Mutating a minibinder against pyridoxamine 5'-phosphate oxidase

The binder covers a largely nonpolar patch on pyridoxamine 5'-phosphate oxidase from Nocardioides. The patch consists of a short, alanine-rich helix with an aspartate at one end and a glycine at the other, flanked by side chains from neighboring strands and loops. All structures and binding effects described here are predicted by computation, and none is measured.

Target sequence: MSIPVDVADLPAAVAGFEQAFLLTTPRNGERAGRVKAVSVAPVVEGGRVRLPGPGRGTVLNVQDNPEATLLFAPTDPAAHSLLVDGRAEVDGDDVVLVATSAVLHRSHA

Starting binder, 74 residues: SREERILRAFLKEINAFMAEVRGKHPMVYHMLKVMRRKIRKALRTGKGLRKIVEEARAVLAFLRRLWERHKAAQ

Predicted complex (target, then binder):
């Protein structure tokens, strides 16, 4: 089940989570189509989310393919996740995700 | 402290809200549980109290909007 979350509500929505992963996927090269997931400490700035120092592999993926997803994972696997889709930009060592949509999703048992 | 008093009031509100939505809106219920855990941790440690007050205020407002939208659709 997916429930849409307005991008304007991201600061409140993300406050309910303690763990986040940035998911990036290159379009080109030997790893084309292969998702890279890295643990991140997001800083929400309105509809933009700063992801400090996610690593060189992630930066390279973003430069190749700016479409990215930020996953906020619950501590209880039966609880809801928050998925934030957007376009990523590189800012020095950081990645900034400009959010375009967000959903709360639950894996039903 | 003043922040601790506010957070204890939020705990009472959260418990009442959880009872109101139990069995009716699992997402709001679970997010309330997460916020409750964060508040309890802040009260236990005494750390980040002002930040948690502001977070709890924003989270409760957001969850109230989700709950009202759910009720309007019934």
């Amino acid at each position: 089940m997916s429930i849409p979350v307005d991008v304007a509500d991201l600061p409140a929505a993300v406050a309910g989570f303690e763990q986040a992963f940035l998911l990036t996927t290159p379009r080109n090269g030997e790893r084309a189509g292969r998702v890279k997931a890295v643990s991140v400490a997001p800083v929400v700035e309105g509809g933009r989310v700063r992801l400090p120092g996610p690593g060189r592999g992630t930066v390279l993926n973003v430069q190749d393919n700016p479409e990215a997803t930020l996953l906020f994972a619950p501590t209880d696997p039966a609880a809801h996740s928050l998925l934030v889709d957007g376009r990523a930009e590189v800012d020095g060592d950081d990645v900034v995700l400009v959010a375009t949509s967000a959903v709360l999703h639950r894996s039903h048992a | 402290s003043r922040e601790e008093r506010i957070l204890r009031a939020f705990l009472k509100e959260i418990n009442a809200f959880m009872a109101e939505v139990r069995g009716k809106h699992p997402m709001v219920y679970h997010m309330l549980k997460v916020m409750r855990r964060k508040i309890r941790k802040a009260l236990r440690t005494g750390k980040g109290l002002r930040k948690i007050v502001e977070e709890a205020r924003a989270v409760l407002a957001f969850l109230r909007r989700l709950w009202e939208r759910h009720k309007a659709a019934q």

The binder meets the target with its second and third helices. From helix 2, M27 lies against the target's I3, H80 and L104, H30 against A79, M31 against L104 and V34 against G16, while K38 hydrogen bonds to the backbone of A15. From helix 3, E55 rests on the target's A15, F62 covers V5, D9, A12 and A13, and R65 forms a salt bridge with D9. Each mutant is built on, and compared with, the best design so far, called the parent sequence. Mutations always refer to the binder.

Mutant 1. F62->H changes the helix 3 ring that covers the target's V5, D9, A12 and A13. Introduced into the binder, it gives a predicted affinity that is severely compromised. The mutant has no reliable placement on the target. Histidine is smaller and more polar than phenylalanine, and probably makes a poor cover for valine and alanine methyl groups.

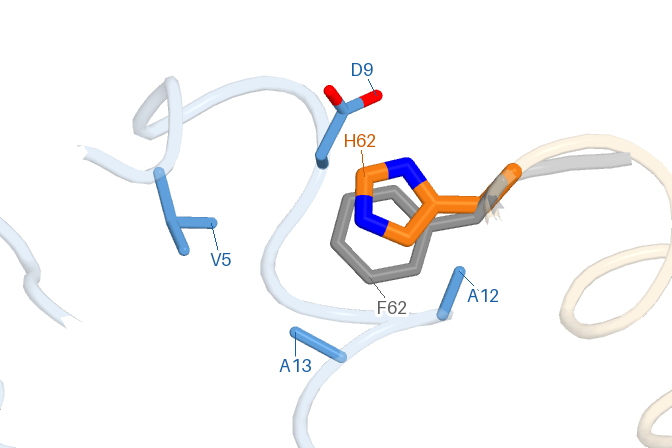
F62->H laid onto the parent's pose beside target V5, D9, A12 and A13, with the old side chain gray, the new one orange and target residues blue. Each close-up shows one of several predicted models, with close polar atoms joined by dashes; the discussion ignores those that don't recur across predictions.

Mutant 2. E55->A shortens a helix 3 glutamate that rests on the target's A15. It is likely, relative to the parent sequence, neutral for binding. A55 makes no lasting contact, while the binder's K38 gains a hydrogen bond to the backbone of target F17. Either the glutamate's contact is worth little or the new bond offsets its loss. The parent sequence stays.

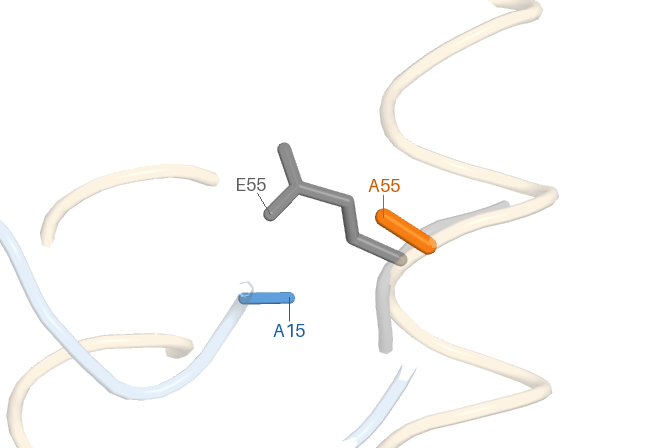
E55->A beside target A15.

Mutant 3. M31->H and L66->M come together, the first in helix 2, where M31 lies on the target's L104, and the second in helix 3, where L66 only grazes that same leucine. Basically, the pair pushes predicted binding sharply upward. H31 hydrogen bonds to the backbone of target A12 and G16 and sits against A13 and G16. M66 reaches target I3, and the binder's V59 settles on A12. Small target residues leave their backbone accessible, which may suit a ring that can both stack and hydrogen bond, while flexible methionine may suit the isoleucine. The credit cannot be divided, and both mutations enter the parent sequence.

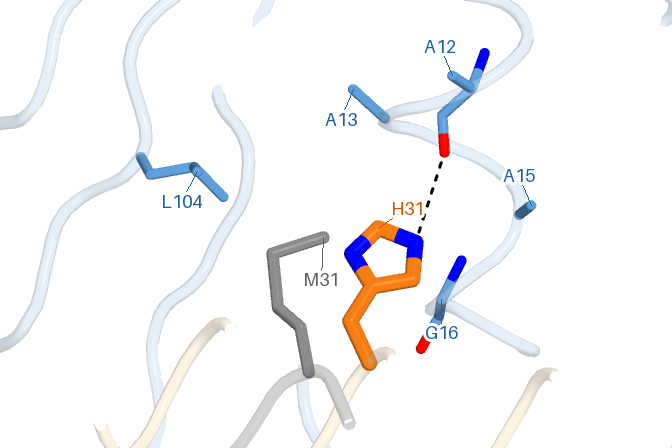
M31->H with target A12, A13, A15, G16 and L104.

Mutant 4. H30->F replaces a helix 2 histidine that, in this parent, just brushes the target's G16. The predicted effect on binding: unfavorable. F30 lies against target D76. A nonpolar ring beside a carboxylate may displace water without offering a hydrogen bond in return, so the added contact need not be a gain.

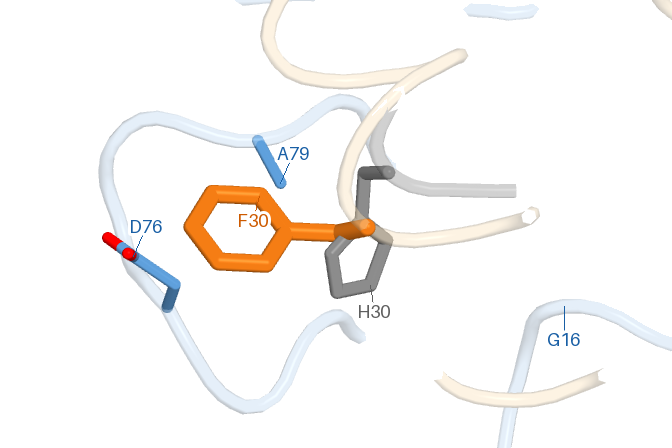
H30->F with target G16, D76 and A79.

Mutant 5. V59->W enlarges the helix 3 valine that sits on the target's A12. With tryptophan in place, the modelled affinity is badly compromised. No dependable pose emerges. Valine already reaches the target helix, so an indole probably has no room there and holds the two surfaces apart.

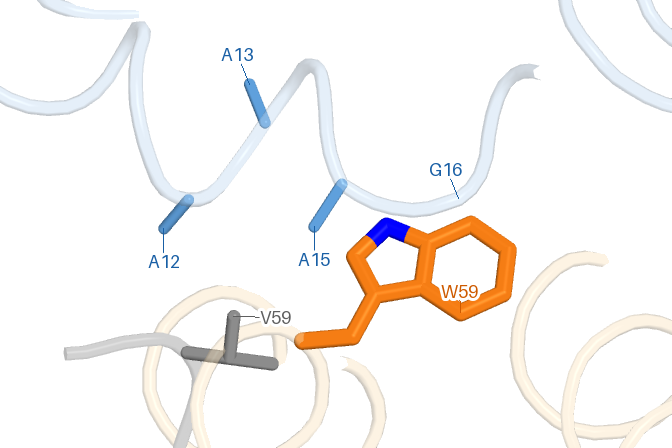
V59->W with target A12, A13, A15 and G16.

Mutant 6. F62->Y adds a hydroxyl to the ring lying over the target's V5, D9, A12 and A13. Relative to the parent sequence, it is predicted to be strongly detrimental to binding. Y62 keeps D9, A12 and A13 but loses V5, and the binder's M66 comes away from target I3. The hydroxyl plausibly finds no good partner in this mostly nonpolar spot, where burying it would be costly.

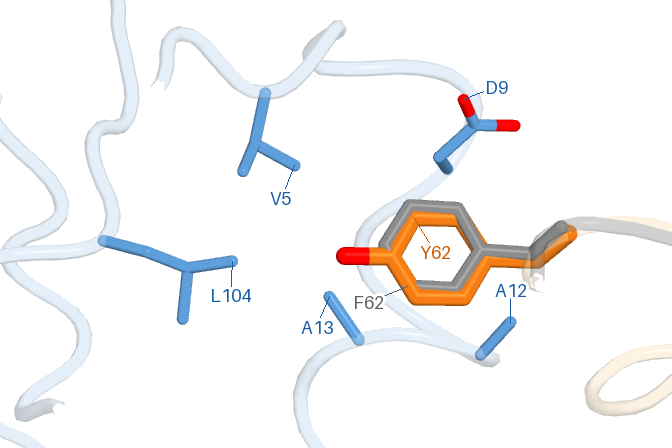
F62->Y with target V5, D9, A12, A13 and L104.

Mutant 7. R65->N exchanges the helix 3 arginine that forms a salt bridge with the target's D9. This pushes computed binding downward. N65 has no persistent contact with the target. Asparagine is short and uncharged, so it likely lacks both the reach and the attraction needed to hold the aspartate.

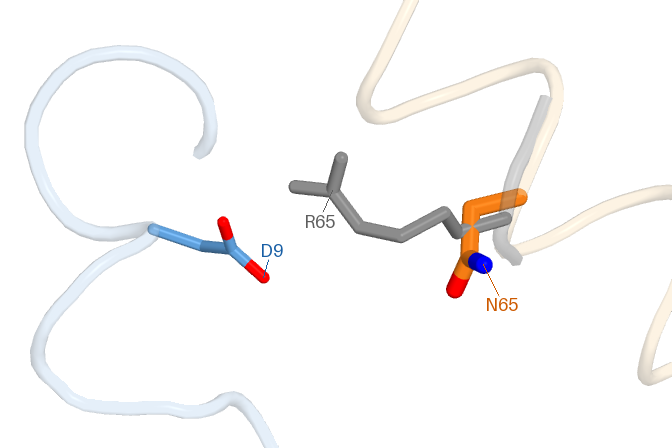
R65->N beside target D9.

Mutant 8. M27->R alters the helix 2 methionine now lying against the target's H80 and L104. The modelled effect: very unfavorable. The complex cannot be placed with any certainty. Arginine is flexible, like methionine, but probably forces a charge against the leucine and close to the target's own R106.

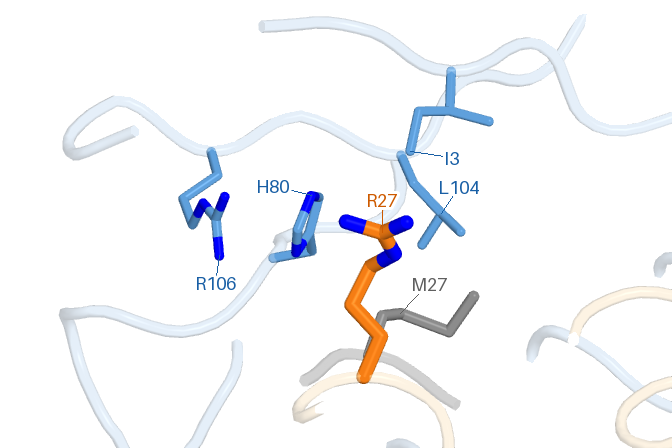
M27->R with target I3, H80, L104 and R106.

Mutant 9. M35->Q changes a helix 2 residue that has no regular contact with the target. Introduced into the binder, it gives a predicted affinity that is improved. Q35 makes only glancing contact with target A15, too little to explain the gain. A polar amide may simply be more comfortable at the water-exposed rim of the interface. Q35 joins H31 and M66 in the parent sequence.

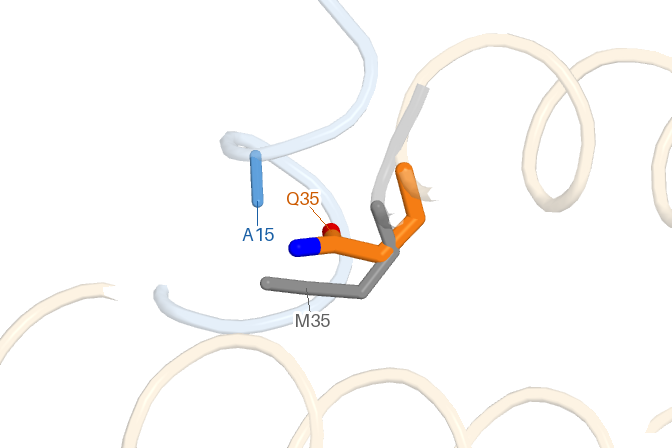
M35->Q beside target A15.

Mutant 10. A58->L and R65->E both fall in helix 3, where A58 skims the target's A12 and R65 pairs with D9. Together they are likely, relative to the parent sequence, highly detrimental to binding. The model offers no trustworthy pose. Leucine may crowd the target helix, and glutamate would face a like charge at D9, but this mutant cannot separate the two effects.

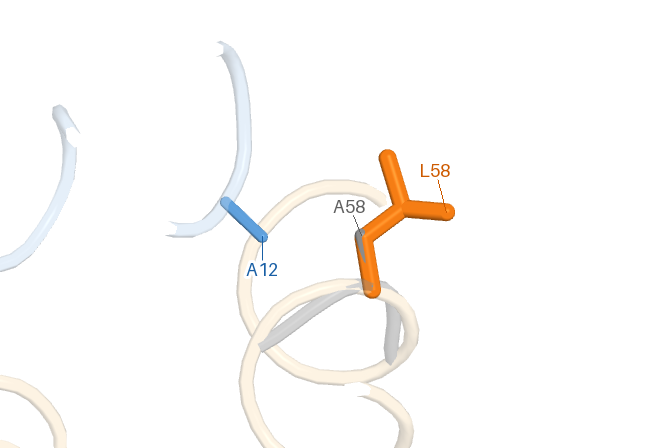
A58->L laid onto the parent's pose beside target A12.

Mutant 11. R37->K changes a helix 2 arginine that forms a salt bridge with the target's E18 in this parent, and F62->V changes the ring over V5, D9, A12 and A13. Basically, the two push predicted binding far downward. The binding mode is left undefined. Lysine keeps the charge, whereas valine gives up most of the ring's surface, so position 62 is the likelier cause, although neither mutation is tested alone.

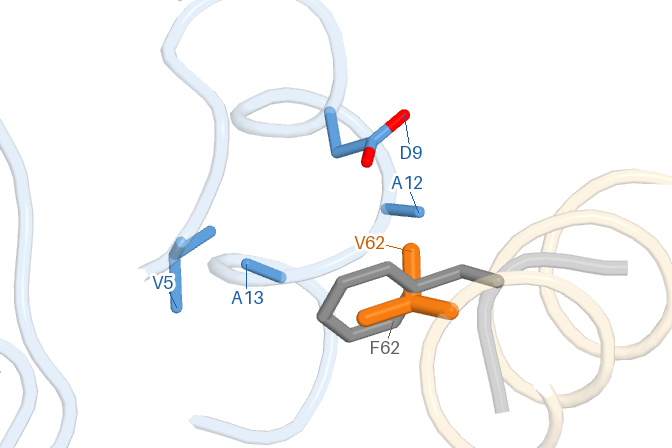
F62->V with target V5, D9, A12 and A13.

Mutant 12. E55->V and F62->H alter the helix 3 residues that meet the target's A15 and its V5, D9, A12 and A13 patch, respectively. Their computed effect: strongly unfavorable. Again the binder finds no credible position. F62->H alone does comparable damage to the starting design and could account for this, so little can be said about V55.

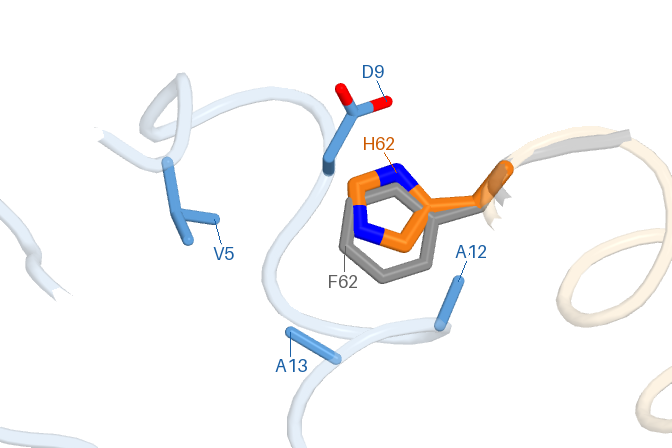
F62->H laid onto the parent's pose with target V5, D9, A12 and A13.

Mutant 13. E55->I puts a branched, nonpolar side chain in place of the glutamate on the target's A15. The resulting affinity is predicted to be greatly compromised. I55 hardly reaches A15. Lost contact is an unlikely explanation, since alanine loses it entirely without a predicted penalty. Branching next to the backbone may strain the binder's helix or its fit, but the contacts do not settle the question.

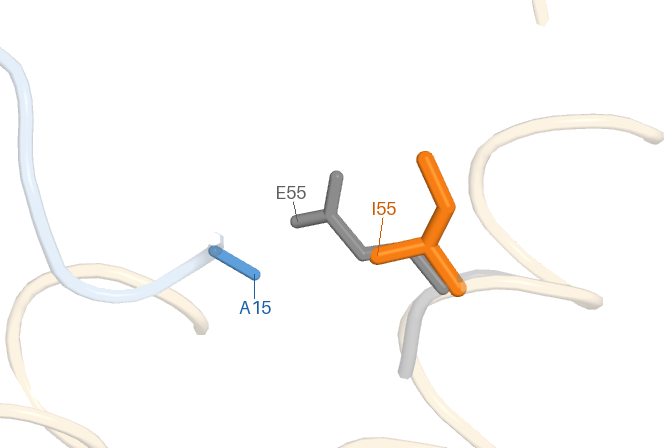
E55->I beside target A15.

Mutant 14. F62->W enlarges the ring covering the target's V5, D9, A12 and A13. It is likely, relative to the parent sequence, beneficial for binding. W62 keeps D9, A12 and A13 and trades V5 for L104. The binder's P26 now meets target R106, and M27 regains I3. H31 moves onto target F17, giving up A13 and its backbone hydrogen bonds to A12 and G16. The broad, mostly nonpolar indole appears to span the target's helix and strand, and the new packing seems to outweigh the lost bonds. W62 is carried into the parent sequence.

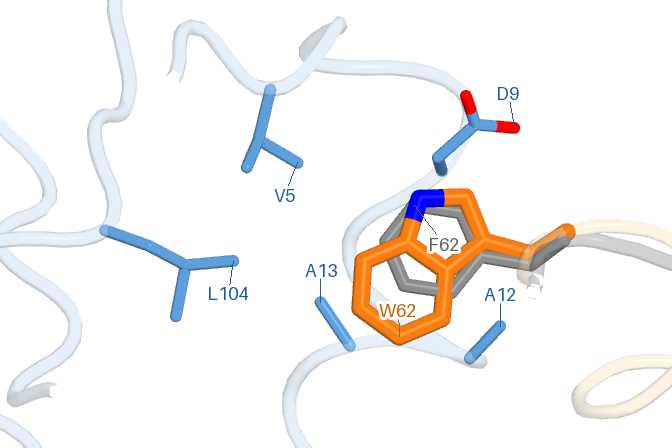
F62->W with target V5, D9, A12, A13 and L104.

Mutant 15. R65->E, this time alone, reverses the charge of the residue paired with the target's D9. It pushes modelled binding steeply downward. The pose shifts, E65 ends up against target E18, and the binder's P26 leaves R106. Repulsion from D9 probably dislodges the binder. Taken with the asparagine mutant, this suggests that position 65 needs its positive charge.

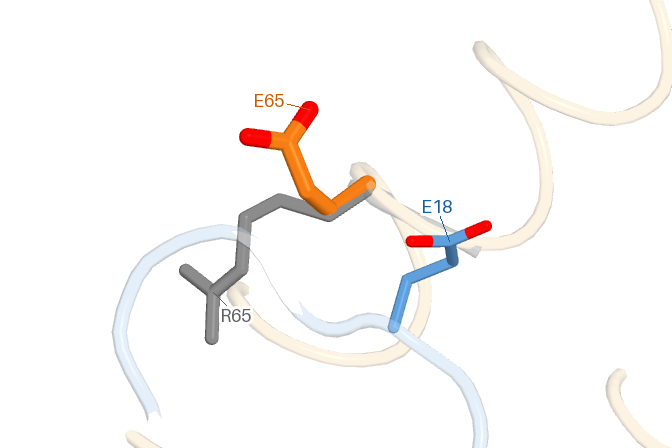
R65->E near target E18, with the old binder laid onto the new pose.

Mutant 16. W62->L substitutes an aliphatic side chain for the indole on the target's D9, A12, A13 and L104. The expected effect on binding: markedly unfavorable. L62 holds D9, A12 and A13 but falls short of L104. The binder's P26 loses R106, M27 loses I3, and H31 slides from F17 back to A13 and G16, recovering its backbone hydrogen bond to G16. Nonpolar character alone seems insufficient at position 62 without the breadth of a large ring.

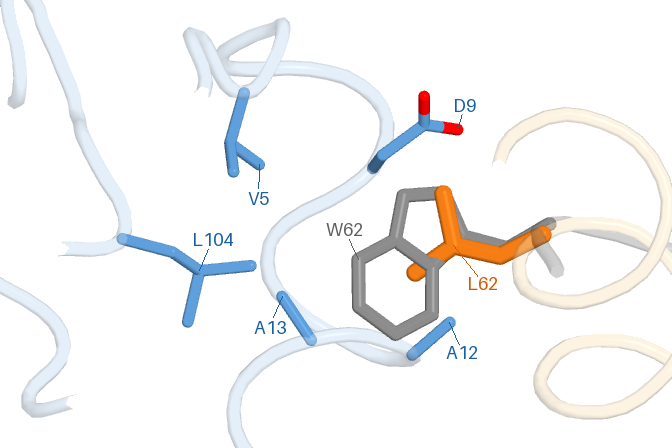
W62->L with target V5, D9, A12, A13 and L104.

Mutant 17. V59->A trims the valine resting on the target's A12. Introduced into the binder, it gives a computed affinity that is heavily compromised. A59 scarcely meets A12. H31 leaves target F17 for A13 and its earlier backbone hydrogen bonds, while the binder's P26 and M27 lose R106 and I3, respectively. With tryptophan apparently too large and alanine too small, valine may act as a spacer that sets how the helices meet.

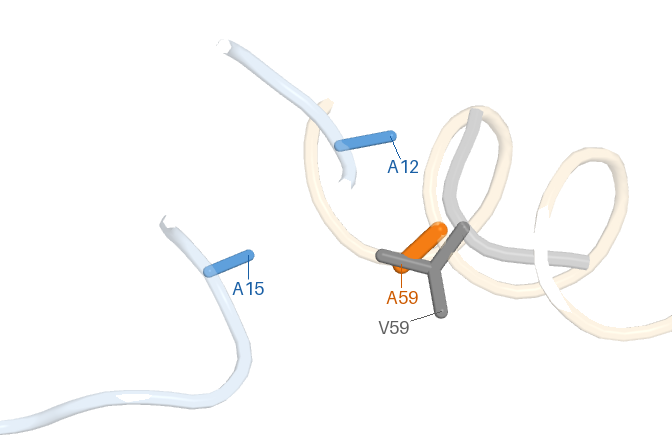
V59->A with target A12 and A15.

Mutant 18. Q35->L changes the rim glutamine that grazes the target's A15, and W62->F changes the indole on D9, A12, A13 and L104. The pair is likely, relative to the parent sequence, very detrimental to binding. L35 makes no stable contact, and F62 misses L104. H31 regains A13 and G16, including the hydrogen bond to G16, but the binder's P26, M27 and H30 lose R106, I3 and A79, respectively. Reverting to phenylalanine undoes the gain of mutant 14, and a nonpolar residue at the rim may add to the cost.

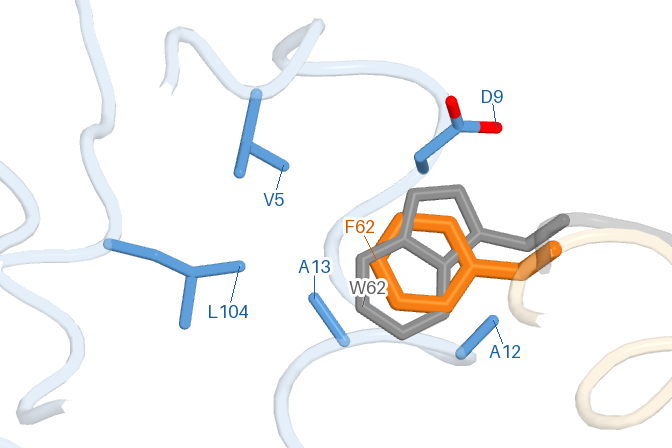
W62->F with target V5, D9, A12, A13 and L104.

Mutant 19. M27->F and E55->F place rings in helix 2, where M27 touches the target's I3, H80 and L104, and in helix 3, where E55 touches A15. Basically, they push predicted binding a long way down. No convincing complex results. A rigid ring may fit poorly where methionine bends among its neighbors, or may be too bulky beside A15. Either mutation, or both, could be responsible.

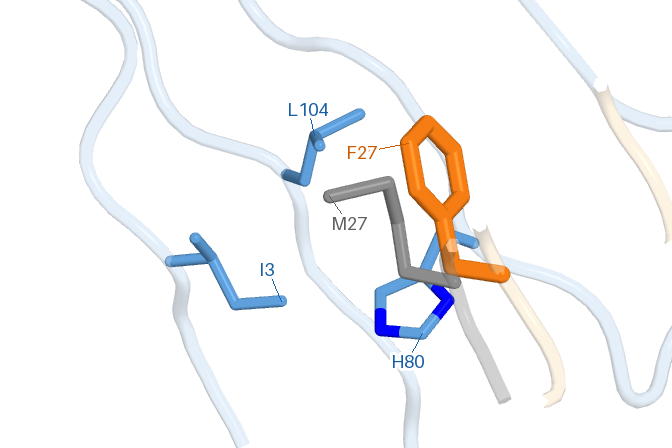
M27->F with target I3, H80 and L104.

The best design overall is mutant 14, which carries M31->H, M35->Q, F62->W and L66->M. It is predicted to bind far better than the starting design, and its interface is modelled with confidence.

Final binder: SREERILRAFLKEINAFMAEVRGKHPMVYHHLKVQRRKIRKALRTGKGLRKIVEEARAVLAWLRRMWERHKAAQ

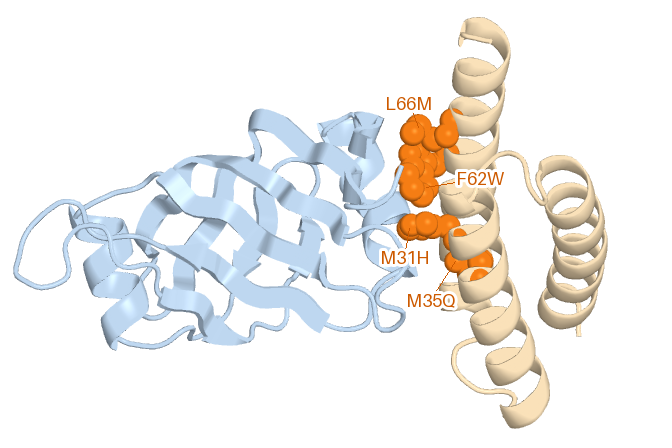
The whole final complex, with the target pale blue, the binder pale orange and the side chains that differ from the start shown as orange spheres.

For this target, the predictions favor a binder whose helix 3 fits closely against the alanine-rich helix. Binder position 62 calls for a broad, mostly nonpolar ring, best of all tryptophan, spanning the target's D9, A12, A13 and L104. Position 59 prefers a valine-sized side chain on A12, and position 65 a long, positive one opposite D9.

On helix 2, the predictions favor flexible, uncharged methionine at position 27 among the target's I3, H80 and L104, histidine at 30 near A79, and polar glutamine at 35 on the rim. Histidine at 31 is favored as a pair with methionine at 66, although its backbone hydrogen bonds appear dispensable. The binder's P26 on R106, V34 on G16 and K38 on the backbone of A15 complete the modelled interface but are untested by mutation. Position 55 accepts glutamate or alanine.

The predictions argue against smaller or more polar side chains at 62, either tryptophan or alanine at 59, loss or reversal of the charge at 65, arginine at 27, phenylalanine at 30 and isoleucine at 55.